# Changing a nanobody's interface with a DUF960 protein

Our starting design is a nanobody that sits against a helix and a strand of its target, a DUF960 domain-containing protein from Eubacteriales. Structures and effects on binding are all predictions from modelled interfaces, not measurements.

Target: MFDRERYLTKGVAKEIEVEMQILLWSLVDNLQPPKDYLQVFELLKLSNGSTRIVHTQEEPEYRSEISVDIEVSKERLKIFIIDSGEYSTMLLSSEY

Starting design: QVQLVETGGGLVQPGGSLRLSCAASGFTFSDSIMGWARQVPGKGLEWVSYIFPSGTRAYQDSVKGRFTISRDNAKSTVYLQMNSLKPEDTAVYYCATIKYYGPLSPSDVSWGQGTQVTVSS

The two are predicted to dock like this:
């Protein structure tokens, strides 16, 4: 799961810097199996130019919180990483 | 052949400090994402901190403000400065490198052997 071709949407490419994209993928890659097909990331802008990342999945239940010194332009963004079997996609929740 | 060798672990009292070092070889260190993870007794492996080639840093919420990751590209070495240590920080700490193949490919992670950190009064 999450080990085939990877795609991202135009919305992600516009809103999410490359280093942030890499970090989000690595959080999925390093998650202990078993993994849910839907990985949820909430990015919260902090006043100091950092971003708080809340990573969750439903089954098995998992939650982690990470801060990174990468600025996002919006106060809040919700990102999905979805495994569809033959490929995985990173997309904004508004694009779902 | 990727090699990562951690040093600097040990026994320390609560409130104390330790500095972990990880000497790396067998890959282009300056282009690599480096990180620290820990295996806490009775829990799974959890990421602690990352540092990108650009110097961008990330921290697990429980260590932010107490731990500082840094790198020295000339020495191919990554560090974790751990201050205000708590008994909950007791773990085997592993250095890791994440080989990034671009935004459209899975990353590979290579691990060191680990170094024990024990925080006990």
């Amino acid at each position: 799961m999450f080990d085939r071709e990877r795609y991202l949407t135009k919305g992600v490419a516009k809103e999410i810097e490359v280093e942030m994209q890499i970090l989000l993928w690595s959080l999925v890659d390093n998650l202990q199996p078993p993994k849910d097909y839907l990985q949820v990331f909430e990015l919260l802008k902090l006043s100091n130019g950092s971003t708080r990342i809340v990573h969750t999945q439903e089954e098995p239940e998992y939650r982690s919180e990470i801060s990174v010194d990468i600025e996002v332009s919006k106060e809040r963004l919700k990102i999905f990483i979805i495994d569809s079997g033959e490929y995985s996609t990173m997309l904004l929740s508004s694009e779902y | 052949q990727v090699q990562l060798v951690e040093t600097g672990g040990g026994l320390v009292q609560p409130g104390g400090s330790l500095r972990l070092s990880c000497a790396a070889s067998g890959f282009t260190f300056s282009d690599s994402i480096m990180g620290w993870a820990r295996q806490v007794p009775g829990k799974g492996l959890e990421w602690v901190s990352y540092i990108f080639p650009s110097g961008t840093r990330a921290y697990q919420d429980s260590v932010k403000g107490r731990f500082t990751i840094s790198r020295d590209n000339a020495k191919s070495t990554v560090y974790l400065q751990m201050n205000s240590l708590k008994p909950e920080d007791t773990a085997v700490y592993y250095c890791a490198t994440i080989k990034y193949y671009g935004p459209l490919s899975p990353s590979d992670v290579s691990w060191g052997q680990g170094t024990q950190v024990t925080v006990s009064s």

Numbering runs sequentially along each chain. On the target's helix, the binder's Tyr50 covers Leu23 and Leu27, Phe52 covers Glu19, Ile22 and Leu23, and Ser54 and Thr56 hydrogen-bond to Glu19. Binder residues Arg57, Tyr59 and Asp61 pair backbones with target Asp69, Ser67 and Glu65. CDR3 reaches target Ile22, Asp3 and Arg6. Each mutant is built on, and compared with, the best so far: the working design.

1. With Y50V/S54H/Y100V, the modelled interface deteriorates sharply. No reliable placement emerges, so the new contacts are unknown. Tyr50 in CDR2 and Tyr100 in CDR3 had covered hydrophobic residues on the target's helix, which short valines may fail to reach. Ser54's bond to target Glu19 is also at stake, so we cannot blame one change.

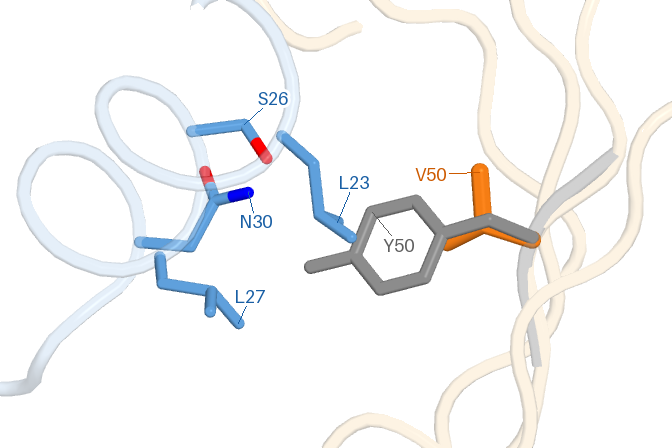
Y50V laid onto the earlier pose near target Leu23 and Leu27, with the old side chain gray, the new orange and target residues blue. Only one of the repeated predictions is pictured each time, with dashes for its possible hydrogen bonds; the description keeps to bonds found in a majority of the models.

2. R57Y/A58R/S105A is predicted to diminish binding greatly, and its position on the target is uncertain. In CDR2, Arg57 had paired with target Asp69 and Ala58 had rested against Val68, while Ser105 in CDR3 only grazed the target. A long, charged arginine may not fit alanine's place, though that change is not isolated.

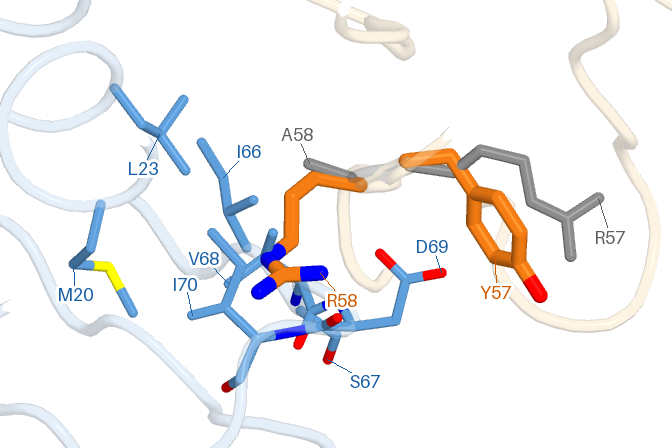
A58R/R57Y laid onto the earlier pose beside target Val68 and Asp69.

3. For D31E/R57T/K99R, the modelled interaction gets much weaker. The contacts do not explain why. Position 31 in CDR1 and position 99 in CDR3 make no lasting target contact before or after, while Thr57 keeps the backbone pairing with target Asp69 and adds a hydrogen bond to it.

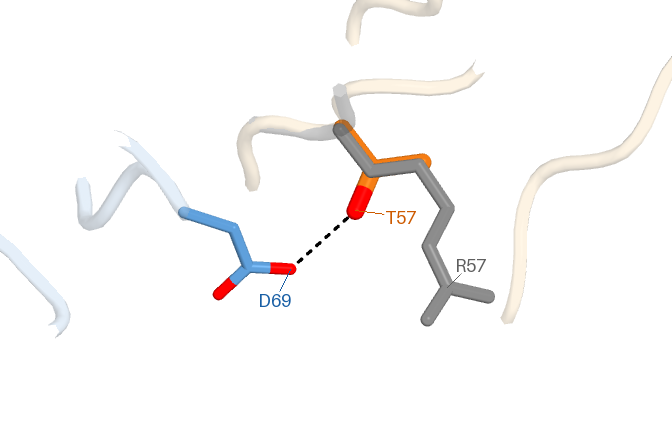
R57T beside target Asp69.

4. V109T is predicted to boost binding. In CDR3, Val109 had only brushed target Asn30. Threonine is similar in shape but carries a hydroxyl, which hydrogen-bonds to that residue, and binder Ser107 gains a bond to target Asp29. This polar end of the helix seems to reward polar partners. The mutant becomes the working design.

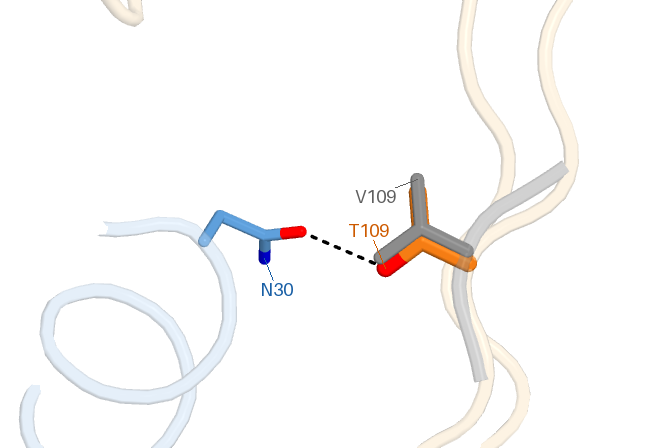
V109T beside target Asn30.

5. Y50E/S54N/T56S makes the modelled interaction weaker. Glu50 hydrogen-bonds to target Ser26 but gives up the tyrosine's cover of Leu23 and Leu27. Neither Asn54 nor Ser56 bonds to target Glu19, and the newly gained CDR3 bonds disappear. Extra packing by binder Ile33 and Trp47 apparently cannot compensate.

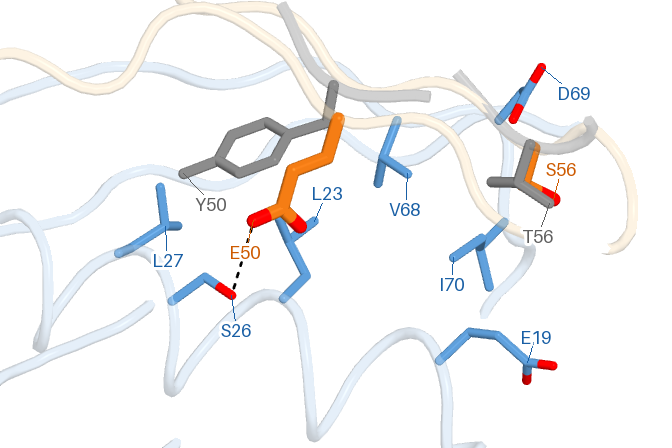
T56S/Y50E with target Glu19, Leu23, Ser26, Leu27 and Ile70.

6. Under F52L/R57K/P103L, the modelled interface deteriorates. Lys57 preserves the backbone pairing, and Leu103 in CDR3 settles against target Leu8, Gln21 and Ile22, where proline made only light contact. Leu52, however, loses the phenylalanine's hold on target Ile22 and Leu23. That loss plausibly outweighs the gain.

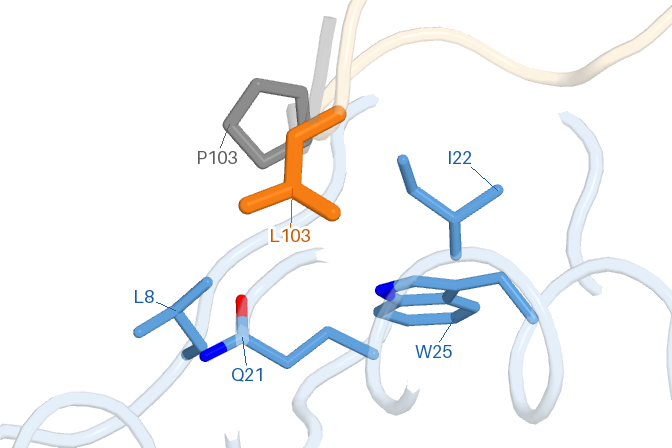
P103L among target Leu8, Gln21, Ile22 and Trp25.

7. T109D is predicted to diminish binding severely. The mutant cannot be placed with confidence. Thr109 had bonded to target Asn30, and an aspartate would bring negative charge near target Asp29. Repulsion is a possible cause, suggesting that this position needs a neutral polar group.

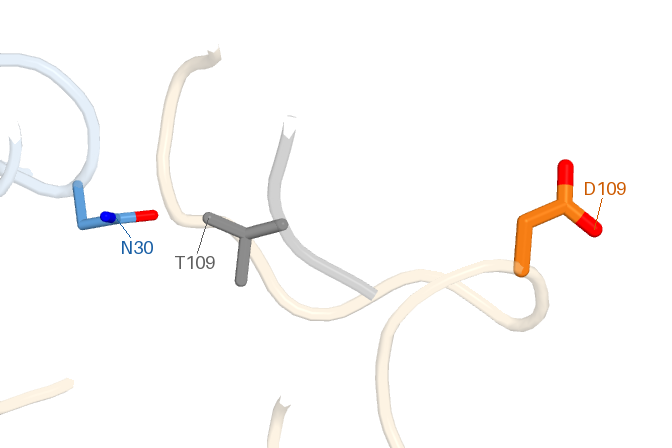
T109D laid onto the earlier pose near target Asn30.

8. With P103V, the modelled interaction gets stronger. Valine fits against target Gln21 and Ile22, and neighboring binder Leu104 now lies along the target strand at Arg6, Tyr7 and Leu8. Pro106 loses contact with target Asp3. Replacing the rigid proline may let CDR3 settle its hydrophobic side chains more closely. We carry this change forward.

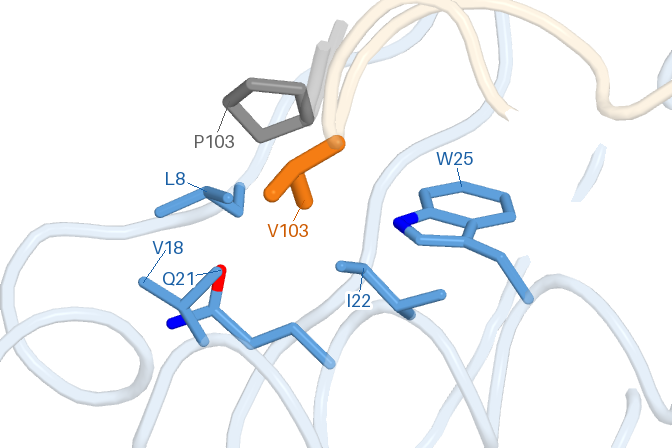
P103V beside target Gln21 and Ile22.

9. The modelled interface of T56S/Y59V/P106G deteriorates. Val59 keeps the backbone pairing with target Ser67, but Ser56 again fails to bond to Glu19, and Gly106 scarcely reaches Arg6. Binder Arg57 and Lys64 gain hydrogen bonds, while CDR3 loses contacts with target Gln21 and Asp29. Together, the smaller side chains probably loosen the fit.

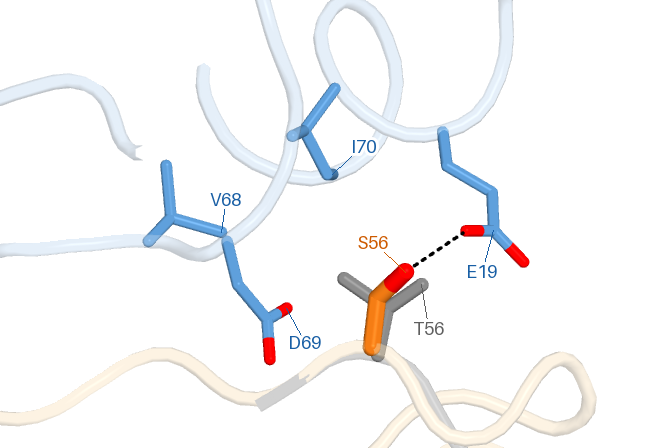
T56S with target Glu19, Asp69 and Ile70.

10. T56N leaves the modelled interaction weaker. Like threonine, asparagine bonds to target Glu19 and lies against Asp69 and Ile70, and contacts even appear elsewhere. These contacts cannot account for the decline, although threonine's branched shape might suit this CDR2 position better.

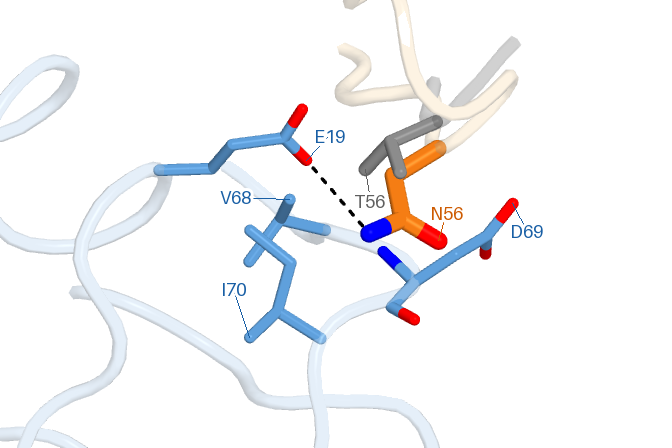
T56N with target Glu19, Asp69 and Ile70.

11. P106E is predicted to diminish binding. Glutamate keeps this CDR3 position against target Arg6 and also reaches Asp3, but it puts a negative charge close to target Asp29. That repulsion, or the loss of proline's stiffness, may be the cost.

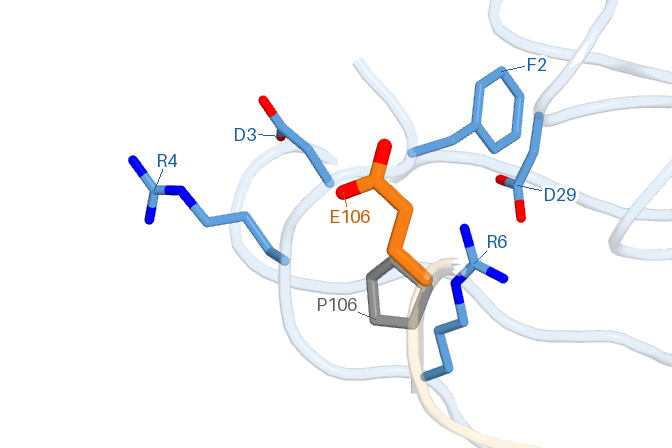
P106E among target Asp3, Arg6 and Asp29.

12. With S54F, the modelled interface deteriorates. Serine's hydrogen bond to target Glu19 disappears, and the phenylalanine finds no stable contact in return. Binder Pro106 regains target Asp3, but the CDR2 hydroxyl appears to matter more.

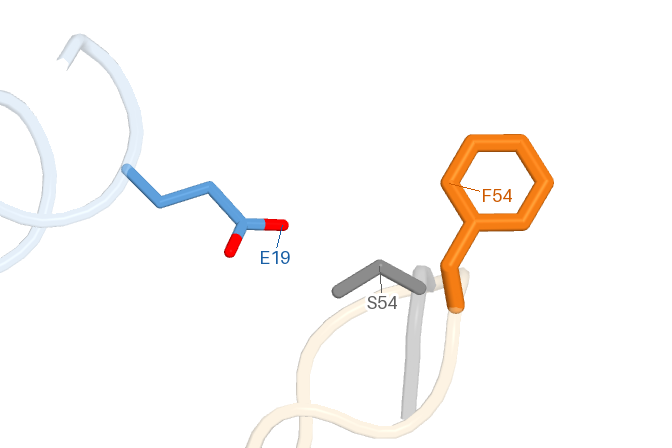
S54F near target Glu19.

13. For I33L/R57T/Y59R, the modelled interface improves. Arg59 retains the backbone pairing with target Ser67, adds further hydrogen bonds and packing there, and forms a salt bridge with Asp69. Thr57 also bonds to target Asp69, while binder Lys64 leaves Ser67. Leu33 in CDR1 only skims the helix. Arg59's contacts offer an appealing explanation, but no change is isolated, and R57T also appeared in the much weaker mutant 3. All three enter the working design.

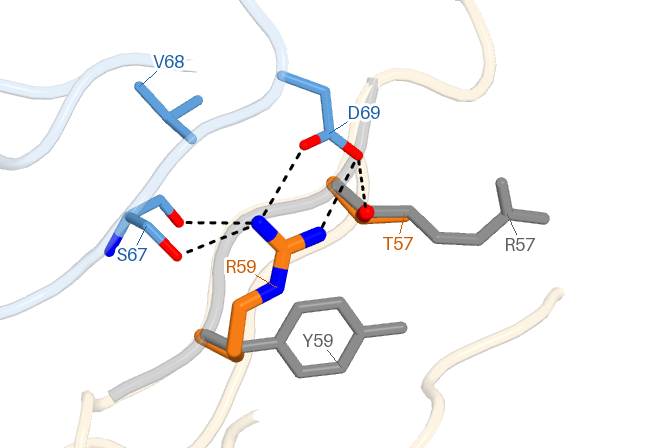
Y59R/R57T beside target Ser67, Val68 and Asp69.

14. S105K leaves the modelled interaction essentially unchanged. Lysine, like serine, only grazes target Arg6. Elsewhere in CDR3, Val103 gains a backbone bond to target Trp25, while it and Leu104 lose some packing, perhaps an even trade. The working design keeps serine.

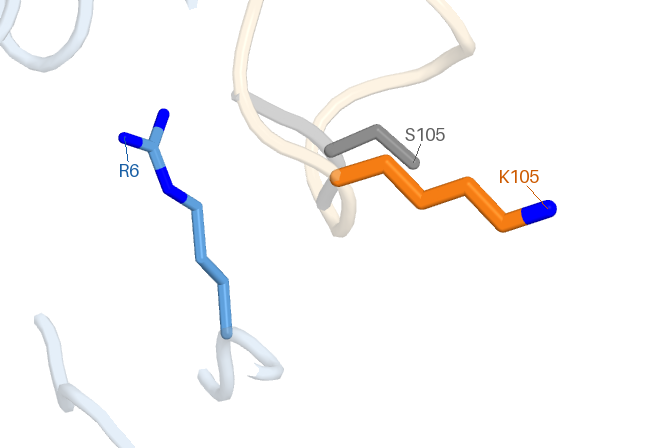
S105K near target Arg6.

15. F52Y makes the modelled interaction far weaker. Tyrosine hydrogen-bonds to the backbone of target Glu19 but loses contact with Ile22 and Leu23, and binder Ser107 loses its backbone bond to target Asp29. The added hydroxyl seems to displace the ring from its hydrophobic seat. As with leucine here, losing those helix contacts accompanies a decline.

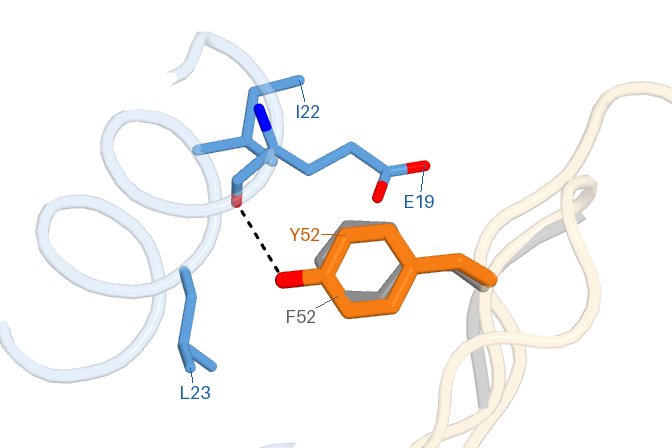
F52Y with target Glu19, Ile22 and Leu23.

16. With A58I, the modelled interface deteriorates drastically. No dependable pose is found. Ala58 had faced target Val68, between binder residues that pair backbones with the target. A larger side chain probably pushes the chains apart, which would also fit the result with arginine here.

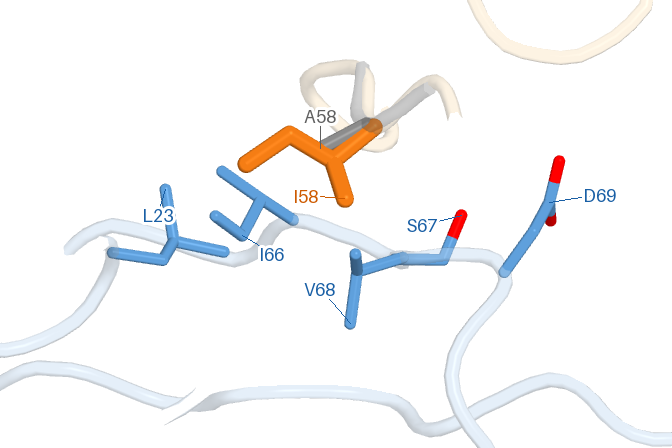
A58I laid onto the earlier pose beside target Leu23, Ile66 and Val68.

The best design overall is mutant 13, carrying I33L/R57T/Y59R/P103V/V109T. Its interface is confidently modelled, and it is predicted to bind far better than the start.

Final design: QVQLVETGGGLVQPGGSLRLSCAASGFTFSDSLMGWARQVPGKGLEWVSYIFPSGTTARQDSVKGRFTISRDNAKSTVYLQMNSLKPEDTAVYYCATIKYYGVLSPSDTSWGQGTQVTVSS

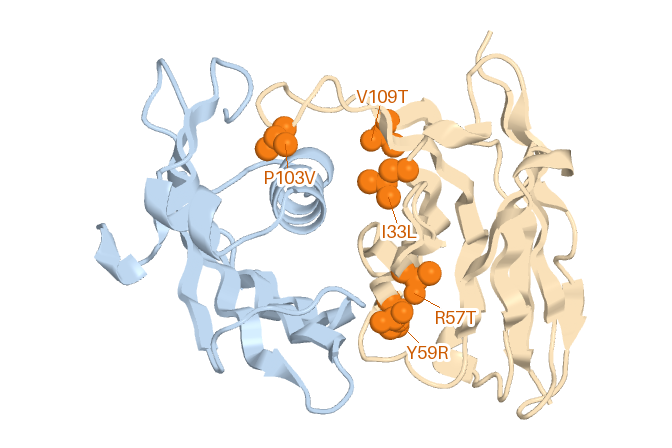
The final complex, target pale blue and binder pale orange, with changed side chains as orange spheres.

So what does this target want from a binder? On its helix, the predictions favor hydrophobic cover from Phe52 and probably Tyr50, with the small hydroxyls of Ser54 and Thr56 meeting target Glu19. Along its strand, they favor backbone pairing, a tiny residue at binder position 58, and Thr57 with Arg59 facing target Ser67 and Asp69, as tested alongside Leu33. In CDR3, they favor compact, hydrophobic Val103, which accompanies closer packing by Leu104, and neutral Thr109 for target Asn30. They argue against bulk at binder positions 54 and 58, a hydroxyl on the ring at 52, and acidic side chains at 106 or 109, near the target's Asp29.